# Nanobody edits against a Mycolicibacterium CsbD family protein

The target was a CsbD family protein from Mycolicibacterium.

Target sequence: MSVTSGPINLVKSVLDLGVGVVKQILGVVLGNEKLEEQGKAQQDKAEAEKDVAKKEAEAEAARAEAKTQEARQKAAEKS

Starting nanobody, numbered sequentially along the chain: QVQLVESGGGSVQAGGSLRLSCAASGYLSDISAIGWFRQAPGKEREGVAALDILEGEPYYADSVKGRFTVSLDNAKNTVYLQMNSLKPEDTALYYCAAFRVTFDGGGGPDVTWYWGQGTQVTVSA

This is the structural model for those sequences.
């Protein structure tokens, strides 16, 4: 799902993931465990940011649905 | 395609210095990192120093930290390894290497490696 209101956030998330992969590779090949863990953490953060954006879109859809059902109920009460 | 050509290897006495060069050519626009590996006879190839092109940060193996410096000349597409305070343990065939990280949307990142032919560094006691 493309978030129409936040294309800059999606681009930043993809760039952060790429930087994380590079750090992980460099950590492995240089024997630098701290750098490797930093790279893994950056990848995990980027994935979490994508998941948050998905959940926020789902919450907006659920709130819209709840408002629709409330309006339907109120209309039926007045009839 | 990416081509990497090393130069600057040679023989020096312990405590001396050498500067290696790696001239890069071909399609370079999205190389993710470039750096140096080495392999001594009978040993596994090991990473020495590298530049993260995306963030512009250098990183080093512990065995060379403080003695070696990696740098990039963007105008010449050339990566350098300045090697100071050389020890006999630094004797090895030194390779320039680069990799590209791409995302095709299926099962995770793809990593493509490019390697030079190597240049010999010999440090005598």
């Amino acid at each position: 799902m493309s978030v129409t209101s936040g294309p800059i956030n999606l681009v930043k998330s993809v760039l952060d993931l790429g930087v994380g992969v590079v750090k992980q590779i460099l950590g492995v090949v240089l024997g630098n465990e701290k750098l490797e863990e930093q790279g893994k953490a950056q990848q995990d953060k980027a994935e979490a940011e994508k998941d948050v954006a998905k959940k926020e879109a789902e919450a907006e859809a659920a709130r819209a649905e709840a408002k629709t059902q409330e309006a339907r109920q109120k209309a039926a009460e007045k009839s | 395609q990416v081509q990497l050509v090393e130069s600057g290897g040679g023989s020096v006495q312990a405590g001396g210095s050498l500067r290696l060069s790696c001239a890069a050519s071909g399609y370079l626009s999205d190389i993710s990192a470039i750096g140096w590996f080495r392999q001594a006879p009978g040993k596994e190839r090991e990473g020495v120093a590298a530049l993260d092109i995306l963030e512009g940060e250098p990183y080093y193996a512990d065995s060379v930290k403080g003695r070696f410096t990696v740098s990039l000349d963007n105008a010449k597409n050339t990566v350098y390894l300045q090697m100071n305070s050389l020890k006999p343990e630094d004797t090895a065939l030194y390779y320039c290497a680069a990799f590209r990280v791409t995302f095709d949307g299926g099962g995770g990142p793809d990593v493509t490696w490019y390697w030079g032919q190597g240049t010999q560094v010999t440090v005598s006691a």

All structures and binding outcomes here were predicted by computer, not measured.

## CDR3 and the helix around target I25

The first mutant, S32W+V111H+W113I, was computed to bind more weakly than the starting design, our initial incumbent. In CDR1, W32 reached target L15, G18 and V22, where serine had only grazed V22. In CDR3, H111 still met target I25, but I113 lost the tryptophan's hold on I25 and V29. Binder A33, D52 and F99 also shed contacts, so the new packing may have come at the expense of the old.

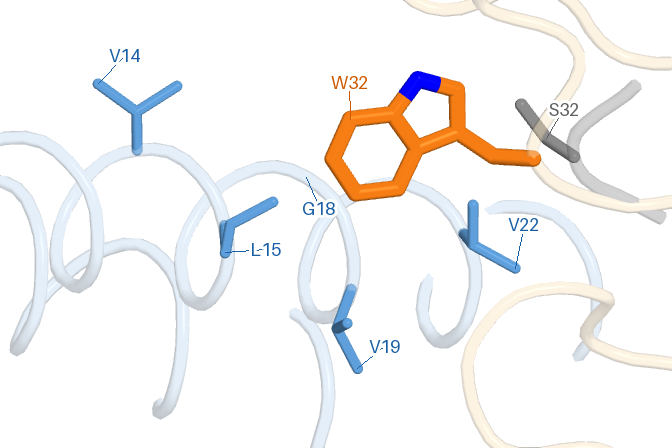
S32W near target L15, G18 and V22, with the old side chain gray, the new one orange and target residues blue. Throughout, dashed lines are the polar contacts of just the one model drawn; some don't hold up in repeat predictions, and the text doesn't count them.

For A33G+A50P+W113Y, the prediction fell far below the incumbent, with no reliable pose to inspect. Binder A33 had rested on target L26, A50 had brushed it, and W113 had covered I25 and V29. Smaller side chains may have uncovered this greasy patch, or proline may have strained the CDR2 strand.

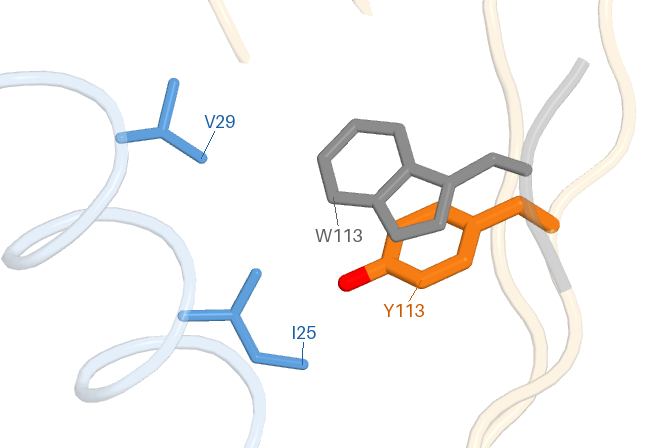
W113Y beside target I25 and V29.

F99L+V111A+W113N appeared to impair predicted binding severely, and the complex could not be placed confidently. All three original CDR3 residues had touched target I25, with F99 also spanning V22 and L26. Shrinking them together probably stripped too much nonpolar surface.

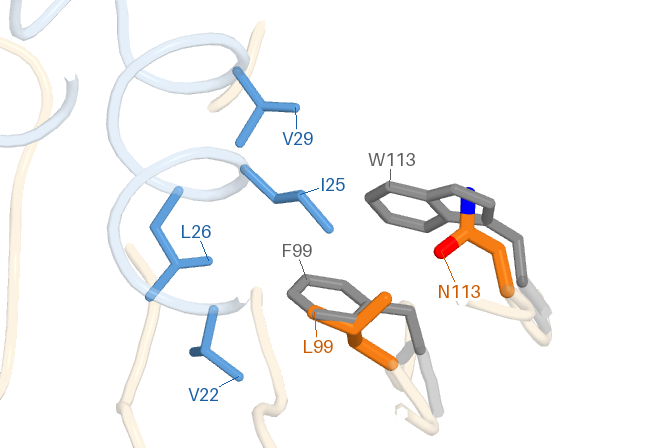
F99L and W113N with target V22, I25, L26 and V29.

In the model, Y59D+F99W+F103V+P109I was detrimental to binding. CDR2's D59 traded the tyrosine's packing on target L26 and L35 for contact with L30 and a hydrogen bond to N32. W99 lost target V22, V103 shifted from G18 toward V14, and I109 added L17. Binder A33, D52 and L54 also lost contacts, suggesting that the gains did not repay a looser central fit.

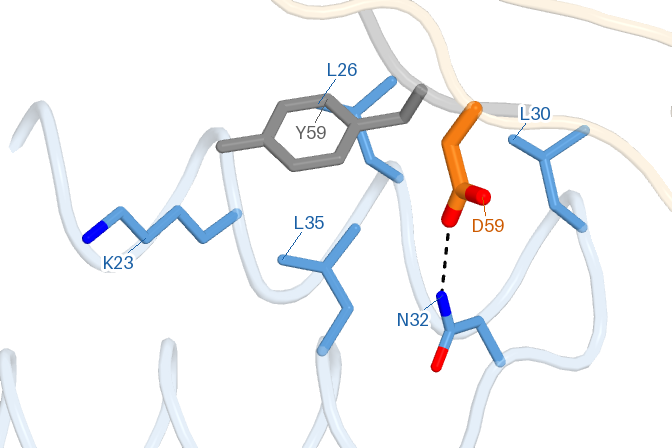
Y59D among target L26, L30, N32 and L35.

F99V+V101Y+V111E+W113V gave much weaker computed binding and no trustworthy pose. The edits shrank two aromatics, enlarged the valine lying on target V21, and put a carboxylate where valine had met target I25. Burying that charge could have been costly, though any of the four might have contributed.

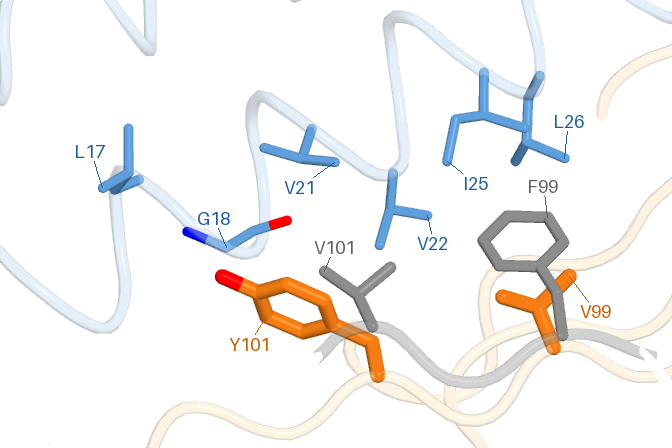
V101Y and F99V, laid onto the incumbent's pose, near target V21, V22, I25 and L26.

## The CDR3 tip and the edge of CDR2

With G56D+F103I+G107F, the prediction improved, and this mutant became the incumbent. I103 kept the phenylalanine's contacts with target L17 and G18 and added V14, while D56 and F107 made no lasting contact. Binder L54 and V101 picked up target V22, and D52 gained L26. The loops may have settled more snugly on the helix, but no single edit could be credited.

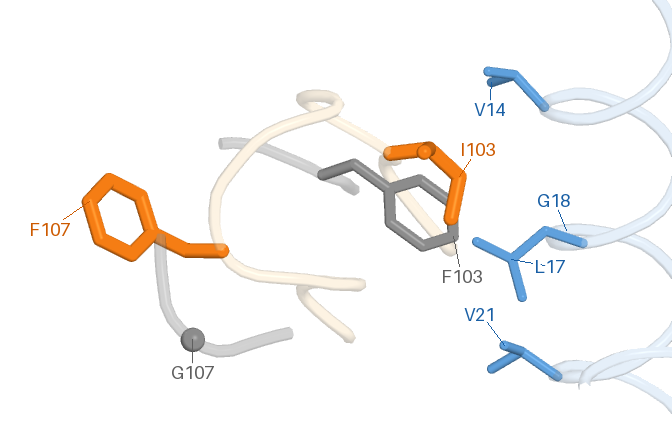
F103I and G107F with target V14, L17, G18 and V21.

I53L+R100E+G105S+D110S appeared to improve predicted binding again and was carried forward. None of these positions touched the target consistently, before or after, so the contacts did not explain the gain.

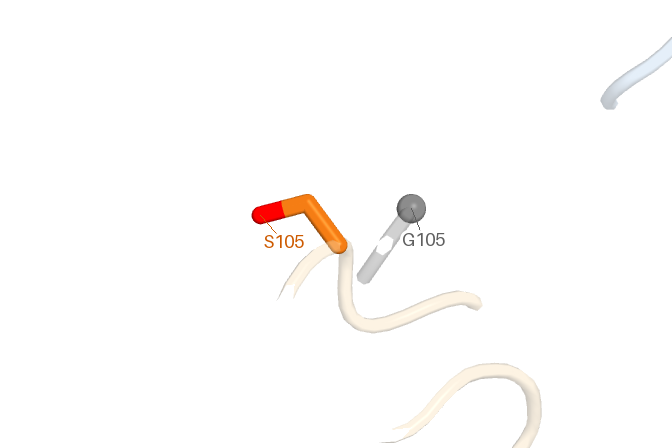
G105S, with no target residue near enough to draw.

## The surface facing target V22 and L26

Modelled binding suffered badly with S32Y+A50P+Y59F+W113E, which yielded no dependable complex. Y59F removed only a hydroxyl from the ring lying on target L26 and L35. The likelier culprits were proline in the strand, a charge facing target I25, or added bulk near target V22.

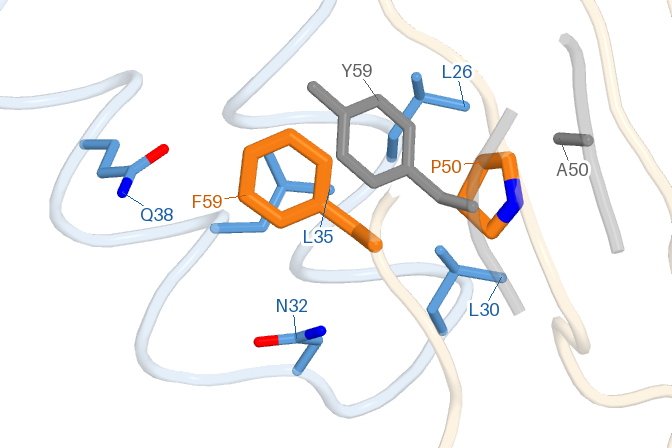
Y59F and A50P near target L26, L30, N32 and L35.

A33K+D52R+Y59K was also computed to bind far more weakly, with its position unresolved. All three original residues had packed against target L26. Crowding long, positively charged side chains around one leucine was probably hard to accommodate.

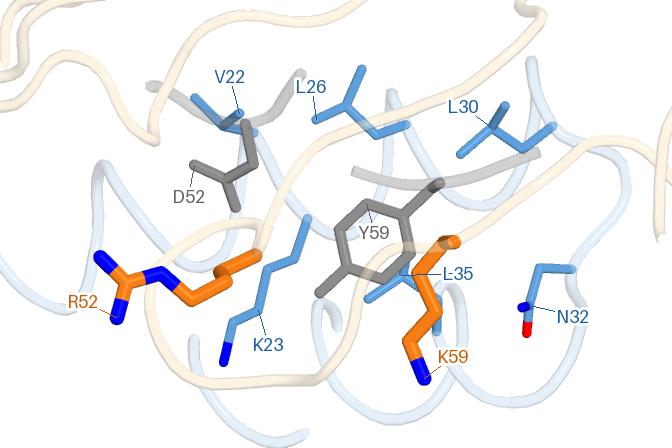
Y59K and D52R around target V22, K23, L26 and L35.

For L54D+P109D+W113Y, the prediction dropped steeply and no convincing pose emerged. Binder L54 had covered target V19 and V22, P109 had lain on V21, and W113 on I25. Aspartates would have been poor partners for those valines, which offered nothing to replace the water a buried charge gives up.

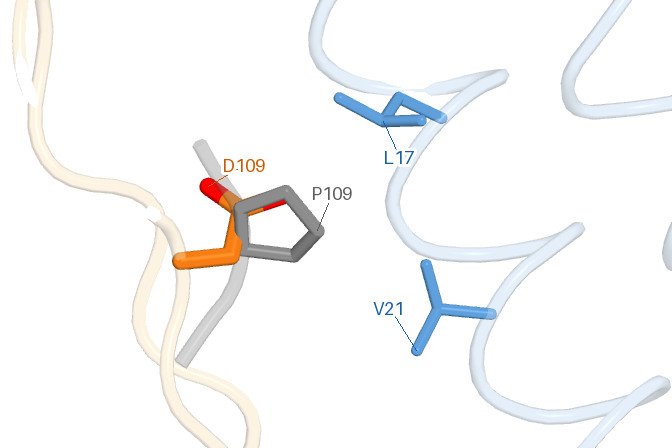
P109D, laid onto the incumbent's pose, beside target L17 and V21.

L54F+F99N+V111I appeared to impair predicted binding greatly. F54 added target G18 and I111 added target V21, but N99 only skimmed I25, where phenylalanine had spanned V22, I25 and L26. Binder D52 also came away from target V22 and L26. I suspect the lost central ring outweighed the extra packing around it.

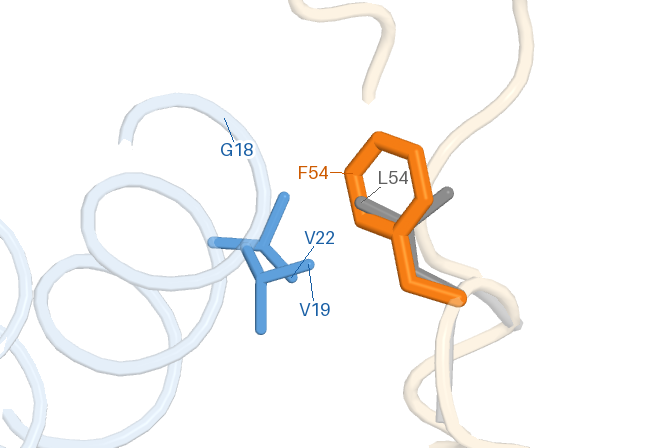
L54F against target G18, V19 and V22.

## CDR3 near target V14 and L17

In the model, E100R+G106D+F107G+T112I was roughly neutral, and the incumbent stayed. None of the replaced residues had held a steady contact. Afterwards G107 just brushed target L17 and K50, and binder D52 lost target V22. These loop positions seemed to carry little load in this pose.

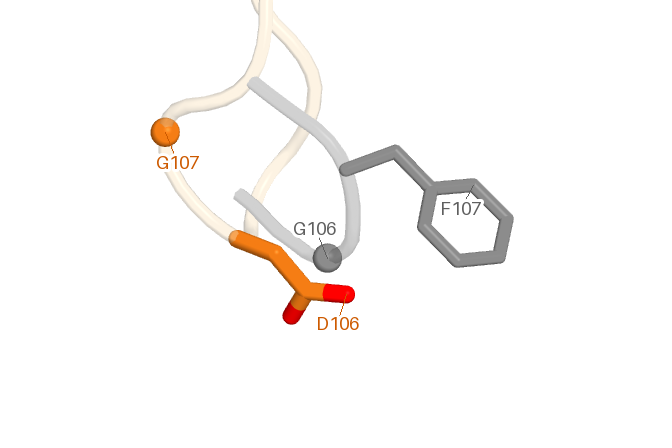
F107G and G106D, with the incumbent laid onto the new pose and no target residue near enough to draw.

Computed binding was likewise about unaltered for D56G+E100R+I103F+G108R, which was not kept. F103 covered target V14, L17 and G18, and the other edited residues stayed clear. Binder F107 gained target L10 and V14, while D52 lost L26 and V101 lost V22, changes that may have offset each other.

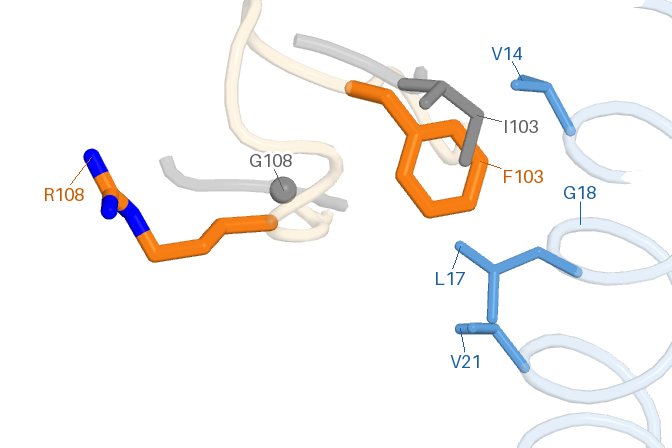
I103F and G108R with target V14, L17, G18 and V21.

## CDR2 along the stretch from target V19 to L35

For A50E+L54S+Y59A+I103V, the prediction was far poorer, and the pose uncertain. The edits introduced a charge beside target L26 and L30 and trimmed the side chains covering target V19, V22, L35 and V14. Much of the hydrophobic fit was probably lost at once.

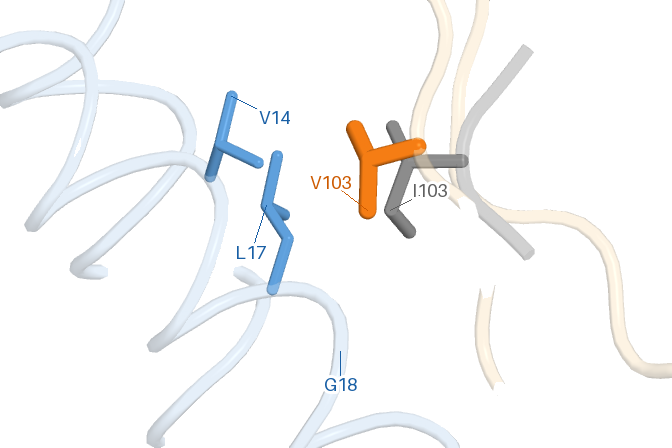
I103V near target V14, L17 and G18.

L54M+E55Q+Y59R appeared to have little effect on predicted binding, so the incumbent remained. M54 kept target V19 and V22 and added G18. Q55 gave up the glutamate's salt bridge to target K23 but still packed against it, so that ion pair looked dispensable here. R59 retained target L26 and L35, presumably using its long stem and flat guanidinium in place of the ring.

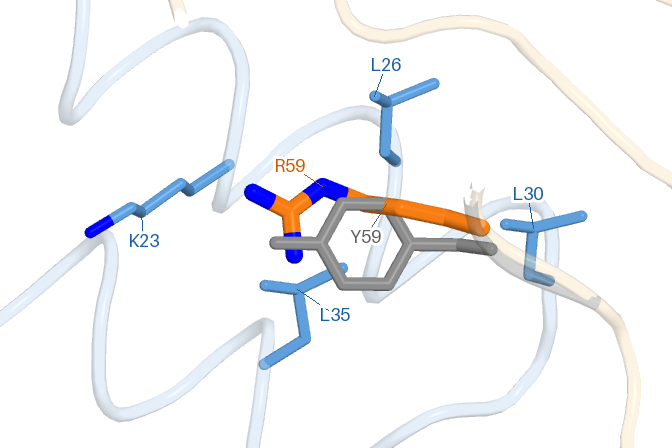
Y59R alongside target K23, L26, L30 and L35.

D52E+Y59V+I103Q was strongly detrimental in the model and produced no credible pose. Glutamate lengthened an acid tucked against target V22 and L26, valine shortened the reach toward target L35, and glutamine offered an amide to target V14 and L17. Each was a plausible misfit.

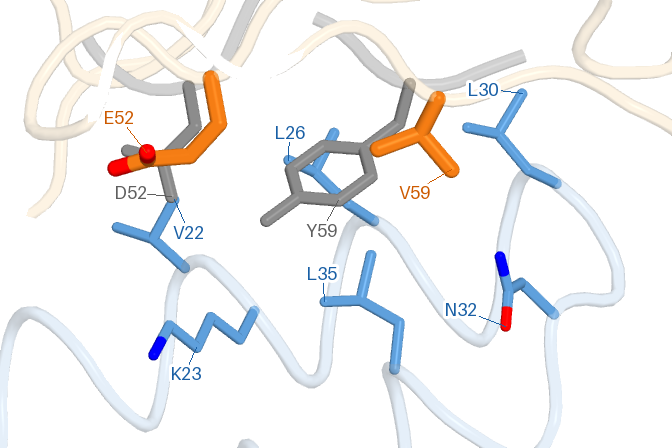
Y59V and D52E near target V22, K23, L26 and L35.

## The periphery of the loops

S29G+E100R+F107L left computed binding essentially unchanged and was set aside. Neither CDR1 position 29 nor the two CDR3 positions engaged the target steadily in either design, consistent with their tolerance.

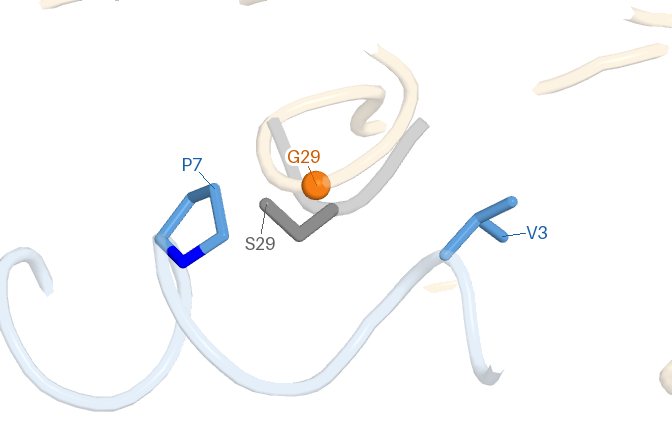
S29G near target V3 and P7, with the incumbent laid onto the new pose.

With E57A+P58A+G108R, the prediction improved, making this the new incumbent. The edited residues made no steady contact themselves, but binder F107 now packed on target S13, V14 and L17. Replacing the neighbouring glycine may have steered the ring inward, since F107 had also reached the target in the earlier mutant carrying G108R. That mutant had shown no predicted gain, however, so the CDR2 edits may have mattered too.

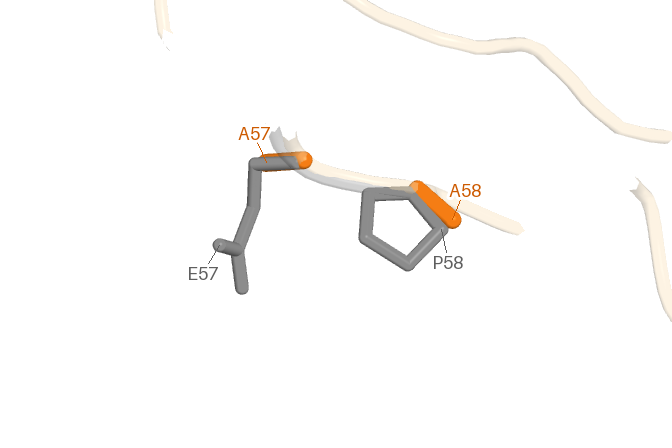
E57A and P58A, with no target residue near enough to draw.

## The whole interface

That last mutant was the best overall, carrying I53L+G56D+E57A+P58A+R100E+F103I+G105S+G107F+G108R+D110S. It was predicted to bind far better than the start, with moderate confidence in its interface.

Final sequence: QVQLVESGGGSVQAGGSLRLSCAASGYLSDISAIGWFRQAPGKEREGVAALDLLEDAAYYADSVKGRFTVSLDNAKNTVYLQMNSLKPEDTALYYCAAFEVTIDSGFRPSVTWYWGQGTQVTVSA

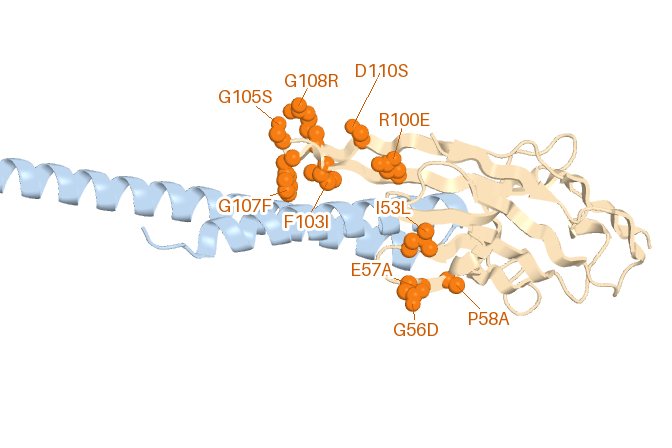
The final complex, with the target pale blue, the binder pale orange and the side chains that differ from the start as orange spheres.

The predictions favored close, mostly nonpolar coverage of the target's helical face from V14 to V29. At its centre, they favored binder F99 across target V22, I25 and L26, with V111 and W113 on I25 and compact V101 and P109 on V21. Small A33 and A50 and short D52 sat near target L26. Framework F37 and a backbone hydrogen bond from G47 held target V29, though neither was tested.

The flanks allowed more choice. Binder position 54 suited leucine or methionine, 55 glutamate or glutamine, 59 tyrosine or arginine, and 103 isoleucine or phenylalanine. In the final pose, binder F107 extended the interface by bridging target S13, V14 and L17 to the helix bearing A46, E47 and K50.

Because edits always came in groups, these preferences remain inferences. The predictions argued against shrinking the central aromatics, placing proline at binder position 50, or adding charges against target V21, V22 and I25. They favored keeping that core intact and varying the loop residues around it.